# Side-chain substitutions in a minibinder against a DUF2147 protein

The target is a DUF2147 domain-containing protein from the Sinorhizobium/Ensifer group.

Target sequence: MKIVIRRMMMATAVMLLTTGAAHADPIEGDFRTPKTGATAKVAACGASFCMTYTSGAFNGKQFAAFASTGNGKYSGKLIDFTNGGKEYTGKAEIAGSDIKVSGCVMGGLVCKDEIFKRL

Starting binder sequence: SIIDKIVDEMFDEDPEEVFKRLFKKLFKDPELRKELEKEYEEFVNYVKKHEAELEIDPEVEEEGQKKFMRFLEKMKKAAEKENQ

Predicted complex (target, then binder):
């Protein structure tokens, strides 16, 4: 009786440890950016999601860091390396399998949108 | 369009510098220029005052977008008047 109970408790503890694994957020993945055709990876980076080019002139450079704001929306900072590294307010939204990424000025009120196509 | 060009310039350079340059081109009606300069400053102050709310409150964001679009329409009309 005691041995069976202890083994069941040990098995439960092991299962709890295996159920704590992290999994991907819907924004994560590999994408093609339409402006230049360069590819980018979106991945968790601490409490945020970072976007980094994986091809093109800025390969290896992180150009965005976004936090989830709920309901498939995200906000943070976005950098344009073709314009002296100018920083914009960045926004993103899940769009089916794709993501809509926006660079904004005037406190986020005037935006230009791009659809990043999931690869 | 005039508005599309203004927006494109705001993405290429500091919006404050864009509007300083545009206001200088409104020389036929100095009172209209002064009114538009005042509206621009009021909009900038609105954005500063509501910085945190603009990210999370749809009504504050919508009001800000409406204010800015009304301002851009006035800028367009003023630029068209300068070309008459």
């Amino acid at each position: 009786m005691k041995i069976v109970i202890r083994r069941m408790m040990m098995a439960t503890a092991v299962m709890l440890l295996t159920t704590g694994a992290a999994h991907a957020d819907p924004i994560e993945g590999d994408f093609r950016t339409p402006k230049t055709g360069a590819t980018a990876k979106v991945a968790a980076c601490g409490a945020s999601f970072c976007m980094t080019y994986t091809s093109g002139a800025f390969n290896g450079k992180q150009f965005a860091a976004f936090a989830s704001t709920g309901n498939g929306k995200y906000s943070g900072k976005l950098i344009d390396f073709t314009n002296g590294g100018k920083e914009y307010t960045g926004k993103a939204e899940i769009a089916g399998s794709d993501i809509k990424v926006s660079g904004c000025v005037m406190g986020g009120l005037v935006c230009k949108d791009e659809i990043f196509k999931r690869l | 369009s005039i508005i599309d060009k203004i927006v494109d310039e705001m993405f290429d350079e500091d919006p404050e510098e864009v509007f300083k340059r545009l206001f200088k081109k409104l020389f036929k009606d100095p009172e209209l220029r002064k009114e538009l300069e005042k509206e621009y400053e009021e909009f900038v102050n609105y954005v500063k005052k509501h910085e945190a709310e603009l990210e999370i409150d749809p009504e504050v964001e919508e009001e800000g977008q409406k204010k800015f679009m009304r301002f851009l329409e006035k800028m367009k009309k003023a630029a068209e008047k300068e070309n008459q």

All structures and binding effects described here were predicted from computer models, not measured.

## Trial 1: D to A at position 12, Y to F at position 40

These binder substitutions lowered predicted affinity. In helix 1, the binder's D12 had made a backbone hydrogen bond with target N83, which alanine only grazed. In helix 3, F40 packed against target M106 more closely than tyrosine had, but binder F68 lost that same methionine. One hydrophobic contact may simply have replaced another, and the starting design remained the parent sequence.

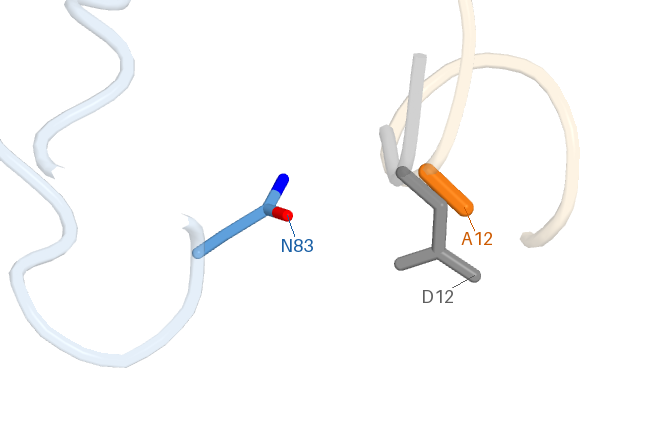
D to A at position 12 near target N83, with the old side chain gray, the new one orange and target residues blue. Each close-up shows one of several predicted models, with close polar atoms joined by dashes; only those that persist from model to model count as bonds in the text.

## Trial 2: V to M at position 7, E to M at position 61

This variant was expected to be a weaker binder. Methionine at position 7 kept valine's contact with target V110. In helix 4, M61 traded glutamate's salt bridge to target K91 for packing against target G108 and L109. Binder Q65 gained a hydrogen bond to the target's L109 backbone, while binder M10 lost target V105. The new contacts apparently did not cover the losses.

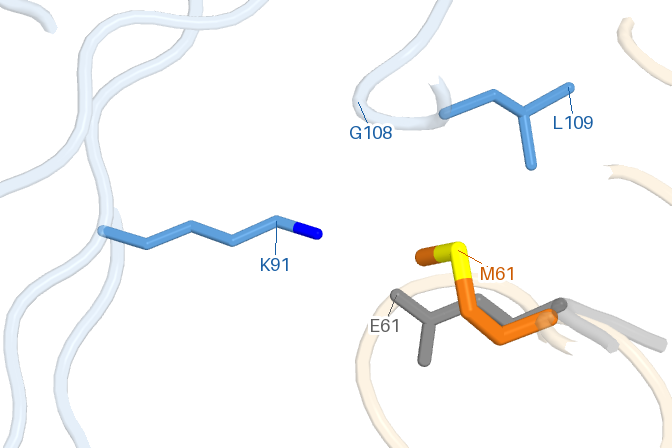
E to M at position 61, with target K91, G108 and L109.

## Trial 3: E to Q at position 13, P to L at position 15

The predicted effect was strongly negative, and no reliable binding pose emerged. In the parent sequence, the loop residue E13 made a backbone hydrogen bond with target K86, and P15 in helix 2 rested on target M106. Removing a charge near the lysine or adding bulk against the methionine could each have upset this turn.

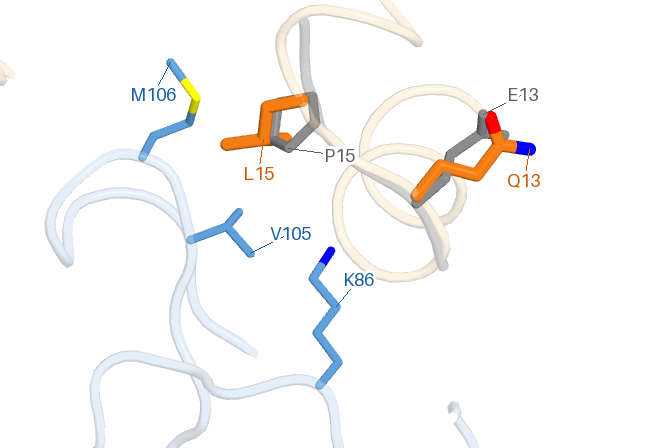
P to L at position 15 and E to Q at position 13, laid onto the parent's pose beside target K86, V105 and M106.

## Trial 4: D to N at position 12, Y to R at position 40

The variant ranked far lower and could not be placed confidently on the target. Binder D12 had hydrogen-bonded with target N83, and binder Y40 had lain at the edge of target M106. Asparagine resembles aspartate in shape, so a charged arginine beside the hydrophobic methionine was the likelier problem, though it was not tested alone.

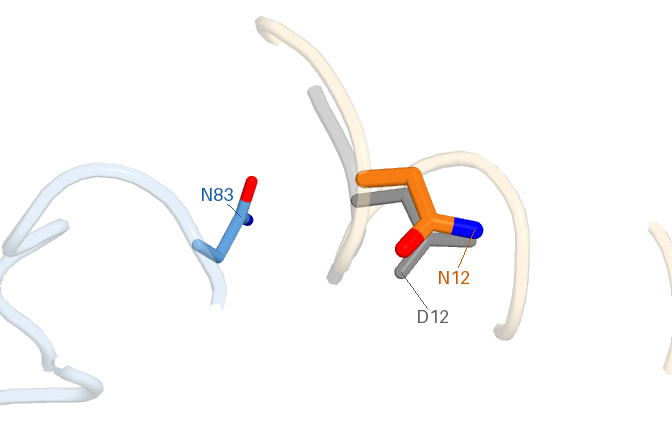
D to N at position 12, laid onto the parent's pose near target N83.

## Trial 5: E to G at position 13, R to D at position 70

The modelled interaction got weaker. Glycine preserved the backbone hydrogen bond with target K86, and neither residue at position 70 in helix 4 touched the target consistently. The contacts therefore did not explain the drop; a more flexible loop or a less stable helix might have contributed.

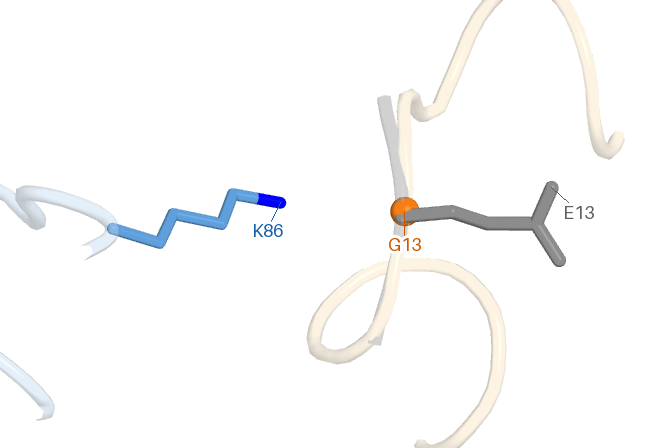
E to G at position 13 beside target K86.

## Trial 6: F to E at position 11, E to G at position 61

Predicted affinity was much lower, with no dependable pose. The binder's F11 in helix 1 had nestled among target Y88, G103, C104, V105, V110, C111 and K112, and made backbone hydrogen bonds with target N83 and Y88. Burying a carboxylate in that largely nonpolar site would probably be costly. Glycine at position 61 also removed the side chain that paired with target K91.

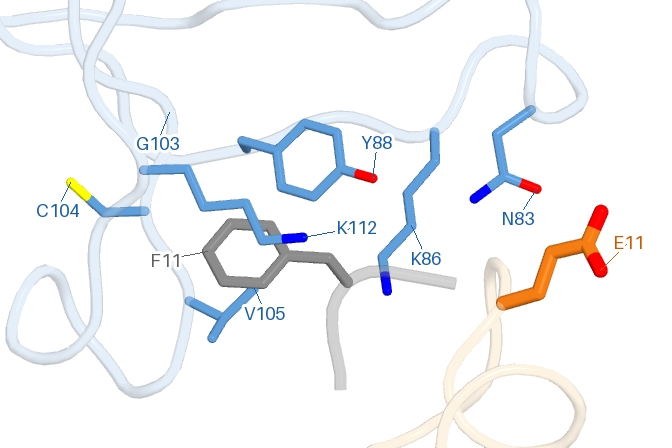
F to E at position 11, laid onto the parent's pose among target N83, K86, Y88, G103, C104, V105 and K112.

## Trial 7: F to R at position 43, E to T at position 55

This pair was expected to bind far more weakly, and its position on the target was uncertain. Both substitutions lay in helix 3, where F43 had covered target M106 and L109 and E55 had only brushed target S75. Putting a charge against those hydrophobic loop and strand residues seemed the more plausible cause.

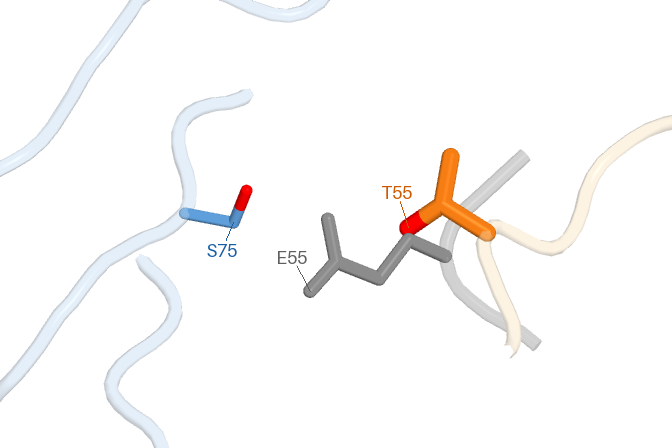
E to T at position 55, laid onto the parent's pose near target S75.

## Trial 8: E to L at position 55, P to D at position 58

Predicted affinity was higher, and this variant became the parent sequence. Where glutamate had hardly reached target S75, binder L55 packed against the target's strand residue T89. In helix 4, D58 formed a salt bridge with target K73, whereas proline had made no lasting contact.

Binder M10, Y40 and V47 also gained packing with target V110, M106 and L109, respectively, although binder F43 left M106. Added nonpolar contact and a complementary charge were both plausible benefits, but their shares could not be separated.

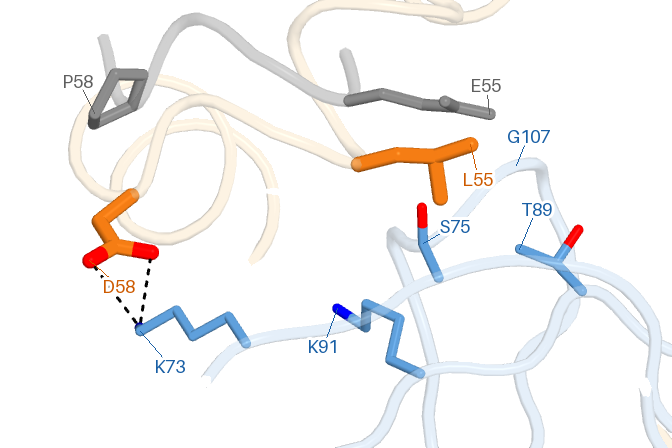
E to L at position 55 and P to D at position 58, with target K73, S75, T89, K91 and G107.

## Trial 9: V to Y at position 47, L to D at position 55

The modelled interaction became much weaker. In helix 3, V47 had touched both target M106 and L109, but the larger tyrosine kept only M106, which binder Y40 lost. D55 exchanged packing on target T89 for a salt bridge with target K91. An extra charge pair evidently did not make up for the poorer hydrophobic fit.

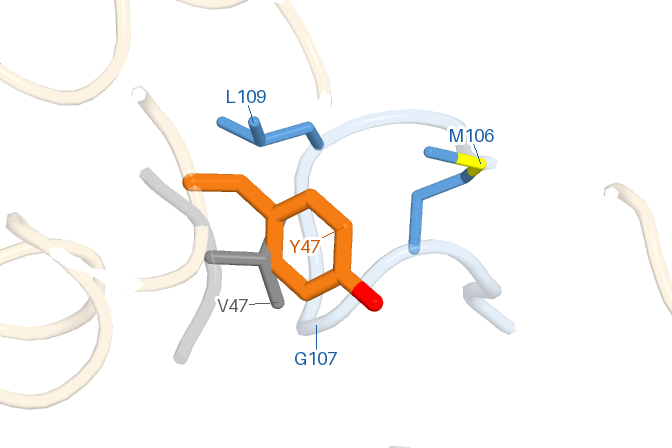
V to Y at position 47, with target M106, G107 and L109.

## Trial 10: E to D at position 13, L to M at position 55

These substitutions ranked lower than the parent sequence. Binder D13 retained the backbone hydrogen bond with target K86, and M55 extended beyond target T89 to S75 and K91. However, binder F43 lost target L109, and binder Q65 lost its hydrogen bond to the target's G108 backbone. Those losses may have outweighed methionine's wider reach.

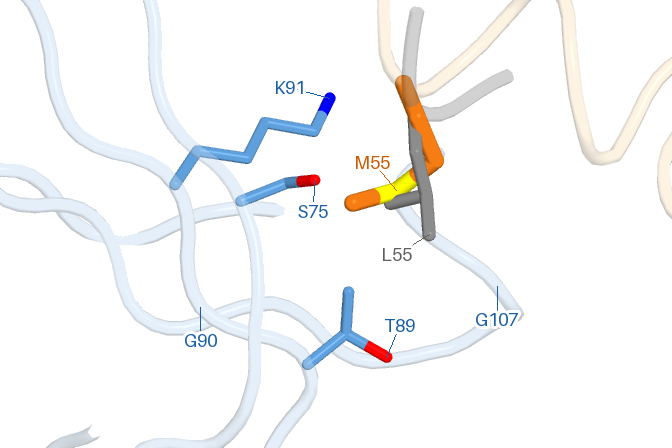
L to M at position 55, with target S75, T89, G90, K91 and G107.

## Trial 11: L to M at position 55, Q to E at position 65

Predicted affinity was essentially unchanged, and the parent sequence was retained. M55 again reached target S75, T89 and K91, and binder L54 gained a backbone hydrogen bond with that lysine. In helix 4, E65 lost glutamine's bond to target G108, as expected without an amide donor, and only skimmed target L109. Binder M10 and E13 also lost target V110 and K86, respectively.

Gains and losses may have balanced. Since methionine was tolerated here, suspicion for trial 10 shifted toward D13, without proof.

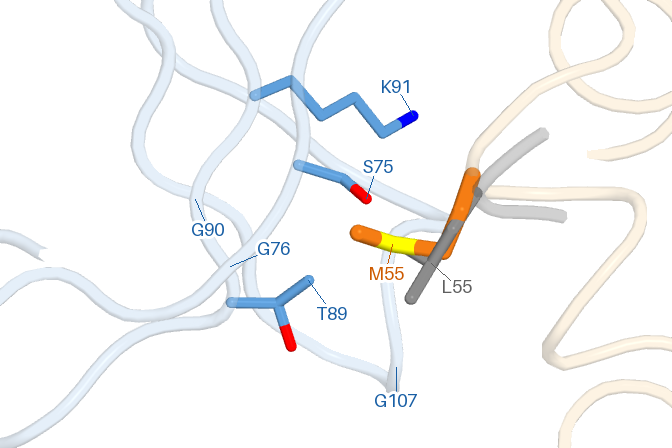
L to M at position 55, with target S75, G76, T89, G90, K91 and G107.

## Trial 12: I to H at position 56, E to W at position 61

The variant ranked about level with the parent sequence and was not adopted. At the end of helix 3, H56 gave up isoleucine's packing on target T69, only grazing it and target K73. W61 replaced the salt bridge to target K91 with hydrogen bonding to the target's G108 and L109 backbone.

Binder L55 gained target S75, while binder V7, E13 and Q65 lost contacts with target V110, K86 and G108, respectively. The salt bridge thus appeared replaceable, perhaps because tryptophan supplied another polar interaction.

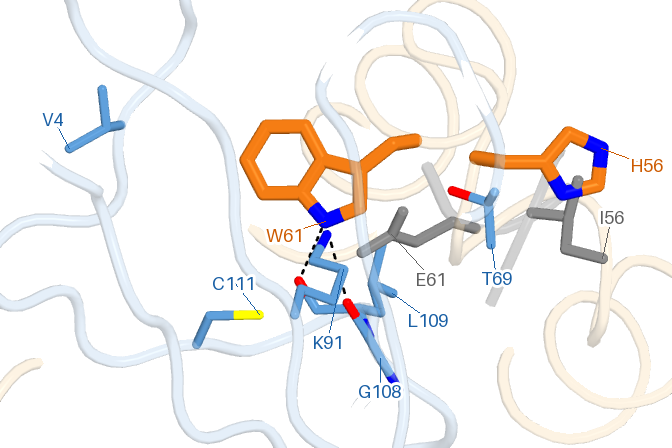
E to W at position 61 and I to H at position 56, with target V4, T69, K91, G108, L109 and C111.

## Trial 13: F to L at position 11, F to M at position 19

The predicted effect was negative. Binder L11 still packed against target V110, C111 and K112 and kept the backbone hydrogen bond with target Y88. It lost the bond to target K86 and the ring's packing on target Y88, G103, C104 and V105, suggesting that leucine underfilled the site.

Binder M10 and V47 also lost packing, while P15 and F43 gained some. Position 19 in helix 2 stayed clear of the target, though it could have affected the fold.

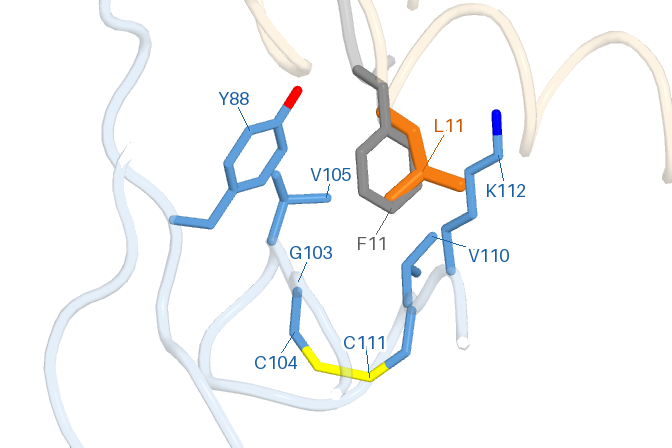
F to L at position 11, with target Y88, G103, C104, V105, V110, C111 and K112.

## Trial 14: L to Y at position 55, E to L at position 61

This design was expected to be a much weaker binder. Y55 kept the contact with target T89, while L61 packed on target L109 in place of the salt bridge to target K91. Binder Y40 and V47 both left target M106, and binder Q65 lost its bond to target G108. As in trial 2, a nonpolar residue at position 61 accompanied a decline, although the bulky tyrosine might also have shifted helix 3.

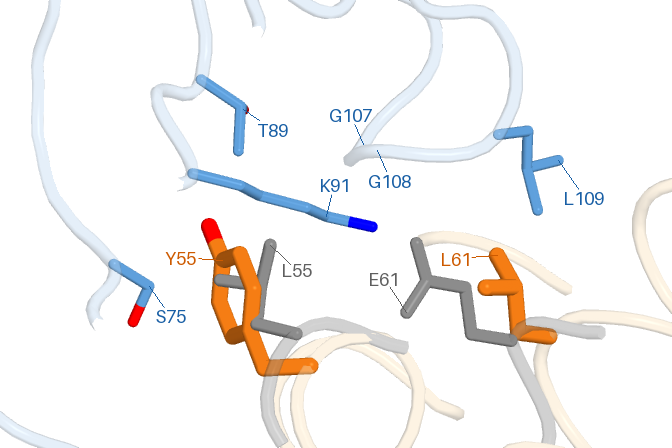
L to Y at position 55 and E to L at position 61, with target S75, T89, K91, G107, G108 and L109.

## Trial 15: M to W at position 10, E to Q at position 13

Predicted affinity fell sharply. Binder M10 in helix 1 had spanned target V105, M106 and V110, but tryptophan reached only V110. Q13 lost the bond with target K86. Binder F43, V44 and L54 gained contacts on the target's M106–G107 loop, but Y40 and V47 lost packing and D58 lost its salt bridge.

The rigid indole may have displaced the binder. Yet glutamine at position 13 had also featured in trial 3, so it remained a suspect.

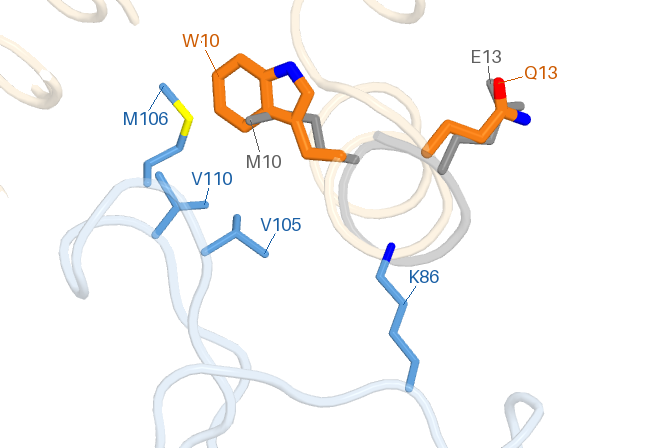
M to W at position 10 and E to Q at position 13, with target K86, V105, M106 and V110.

## Trial 16: D to A at position 12, P to V at position 15

The modelled interaction got stronger, and both substitutions entered the parent sequence. A12 only grazed target N83 and K86, as D12 had by this stage, and V15 packed on target M106 as proline had. Binder M10 lost target V110, so the contacts offered no clear explanation.

Alanine's preference for helices or valine's fit may have helped. Alanine had accompanied a decline in trial 1, but with a different partner and an aspartate that still bonded to target N83.

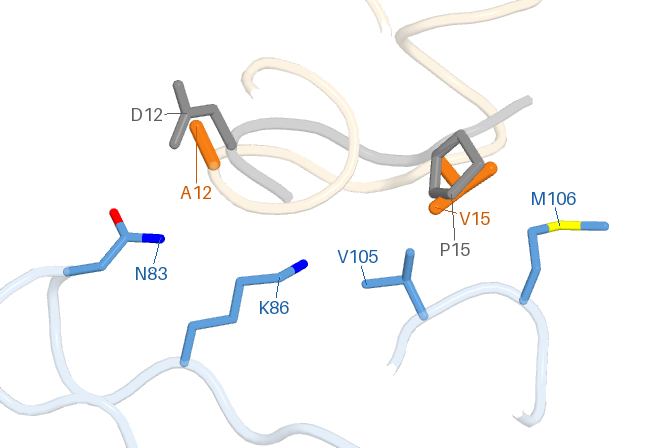
P to V at position 15 and D to A at position 12, with target N83, K86, V105 and M106.

## Trial 17: F to L at position 11, Q to K at position 65

The pair ranked lower. L11 again lost packing on target Y88, G103, C104 and V105, along with the backbone bond to target N83. K65 stayed against target L109 but lacked the bond to target G108. Binder V15 and F43 gained packing, while Y40 and V47 lost some and D8 lost its salt bridge to target K112. The repeated decline with leucine supported a preference for phenylalanine, although neither trial isolated it.

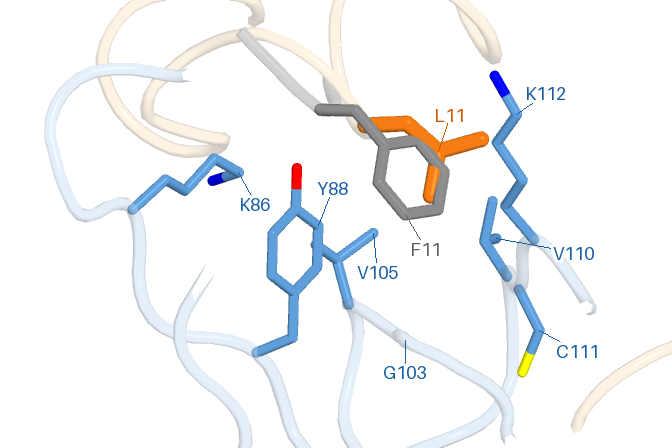
F to L at position 11, with target K86, Y88, G103, V105, V110, C111 and K112.

## Trial 18: F to M at position 23, K to E at position 81

The predicted effect was negative, although neither position 23 in helix 2 nor position 81 in helix 4 made persistent target contact before or after. Binder M10 regained target V110, but binder Y40 lost target M106, and binder V47 and L54 lost target L109. Altered packing within the binder may have moved helix 3.

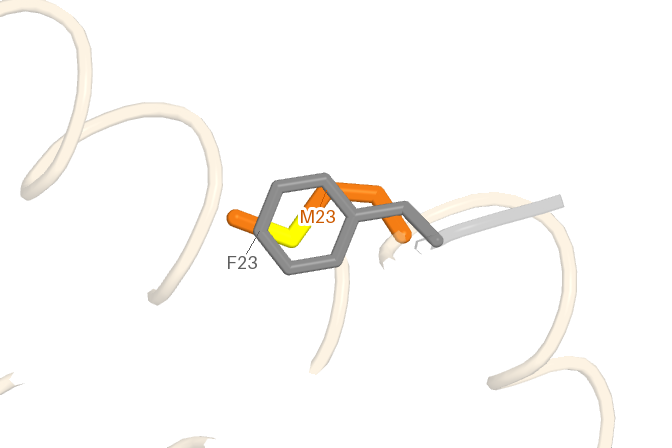
F to M at position 23, with no target residue close enough to be drawn.

## The final design and what this target favors

The best design came from trial 16 and carried D to A at position 12, P to V at position 15, E to L at position 55 and P to D at position 58. It ranked far higher than the start, with a confidently predicted interface.

Final binder sequence: SIIDKIVDEMFAEDVEEVFKRLFKKLFKDPELRKELEKEYEEFVNYVKKHEAELLIDDEVEEEGQKKFMRFLEKMKKAAEKENQ

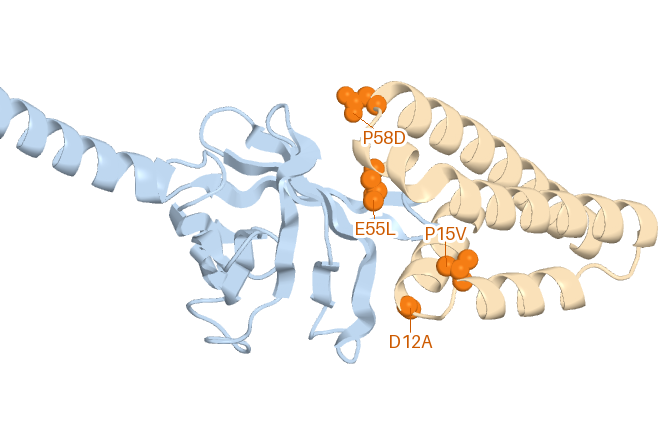
The final complex, with the target pale blue, the binder pale orange and side chains that differ from the start as orange spheres.

The predictions favored a hydrophobic center, with binder F11 filling the site between target Y88, G103 to V105 and V110 to K112. Binder V7, M10, V15, Y40, F43, V47, L54 and F68 together enclosed target V105, M106, L109 and V110. Position 55 appeared to suit leucine or methionine near target T89 and K91.

Around that center, the models favored acidic binder residues facing target lysines: D8 with K112, D58 with K73 and E61 with K91, although tryptophan was tolerated at position 61. Binder Q65 offered a donor to the target's G108 backbone, and every variant replacing E13 near target K86 ranked lower.

Because substitutions always came in pairs, these preferences remain inferences. The predictions argued against charge at binder positions 11, 40 and 43, a smaller side chain at 11, larger aromatics at 10, 47 and 55, and purely nonpolar residues at 61.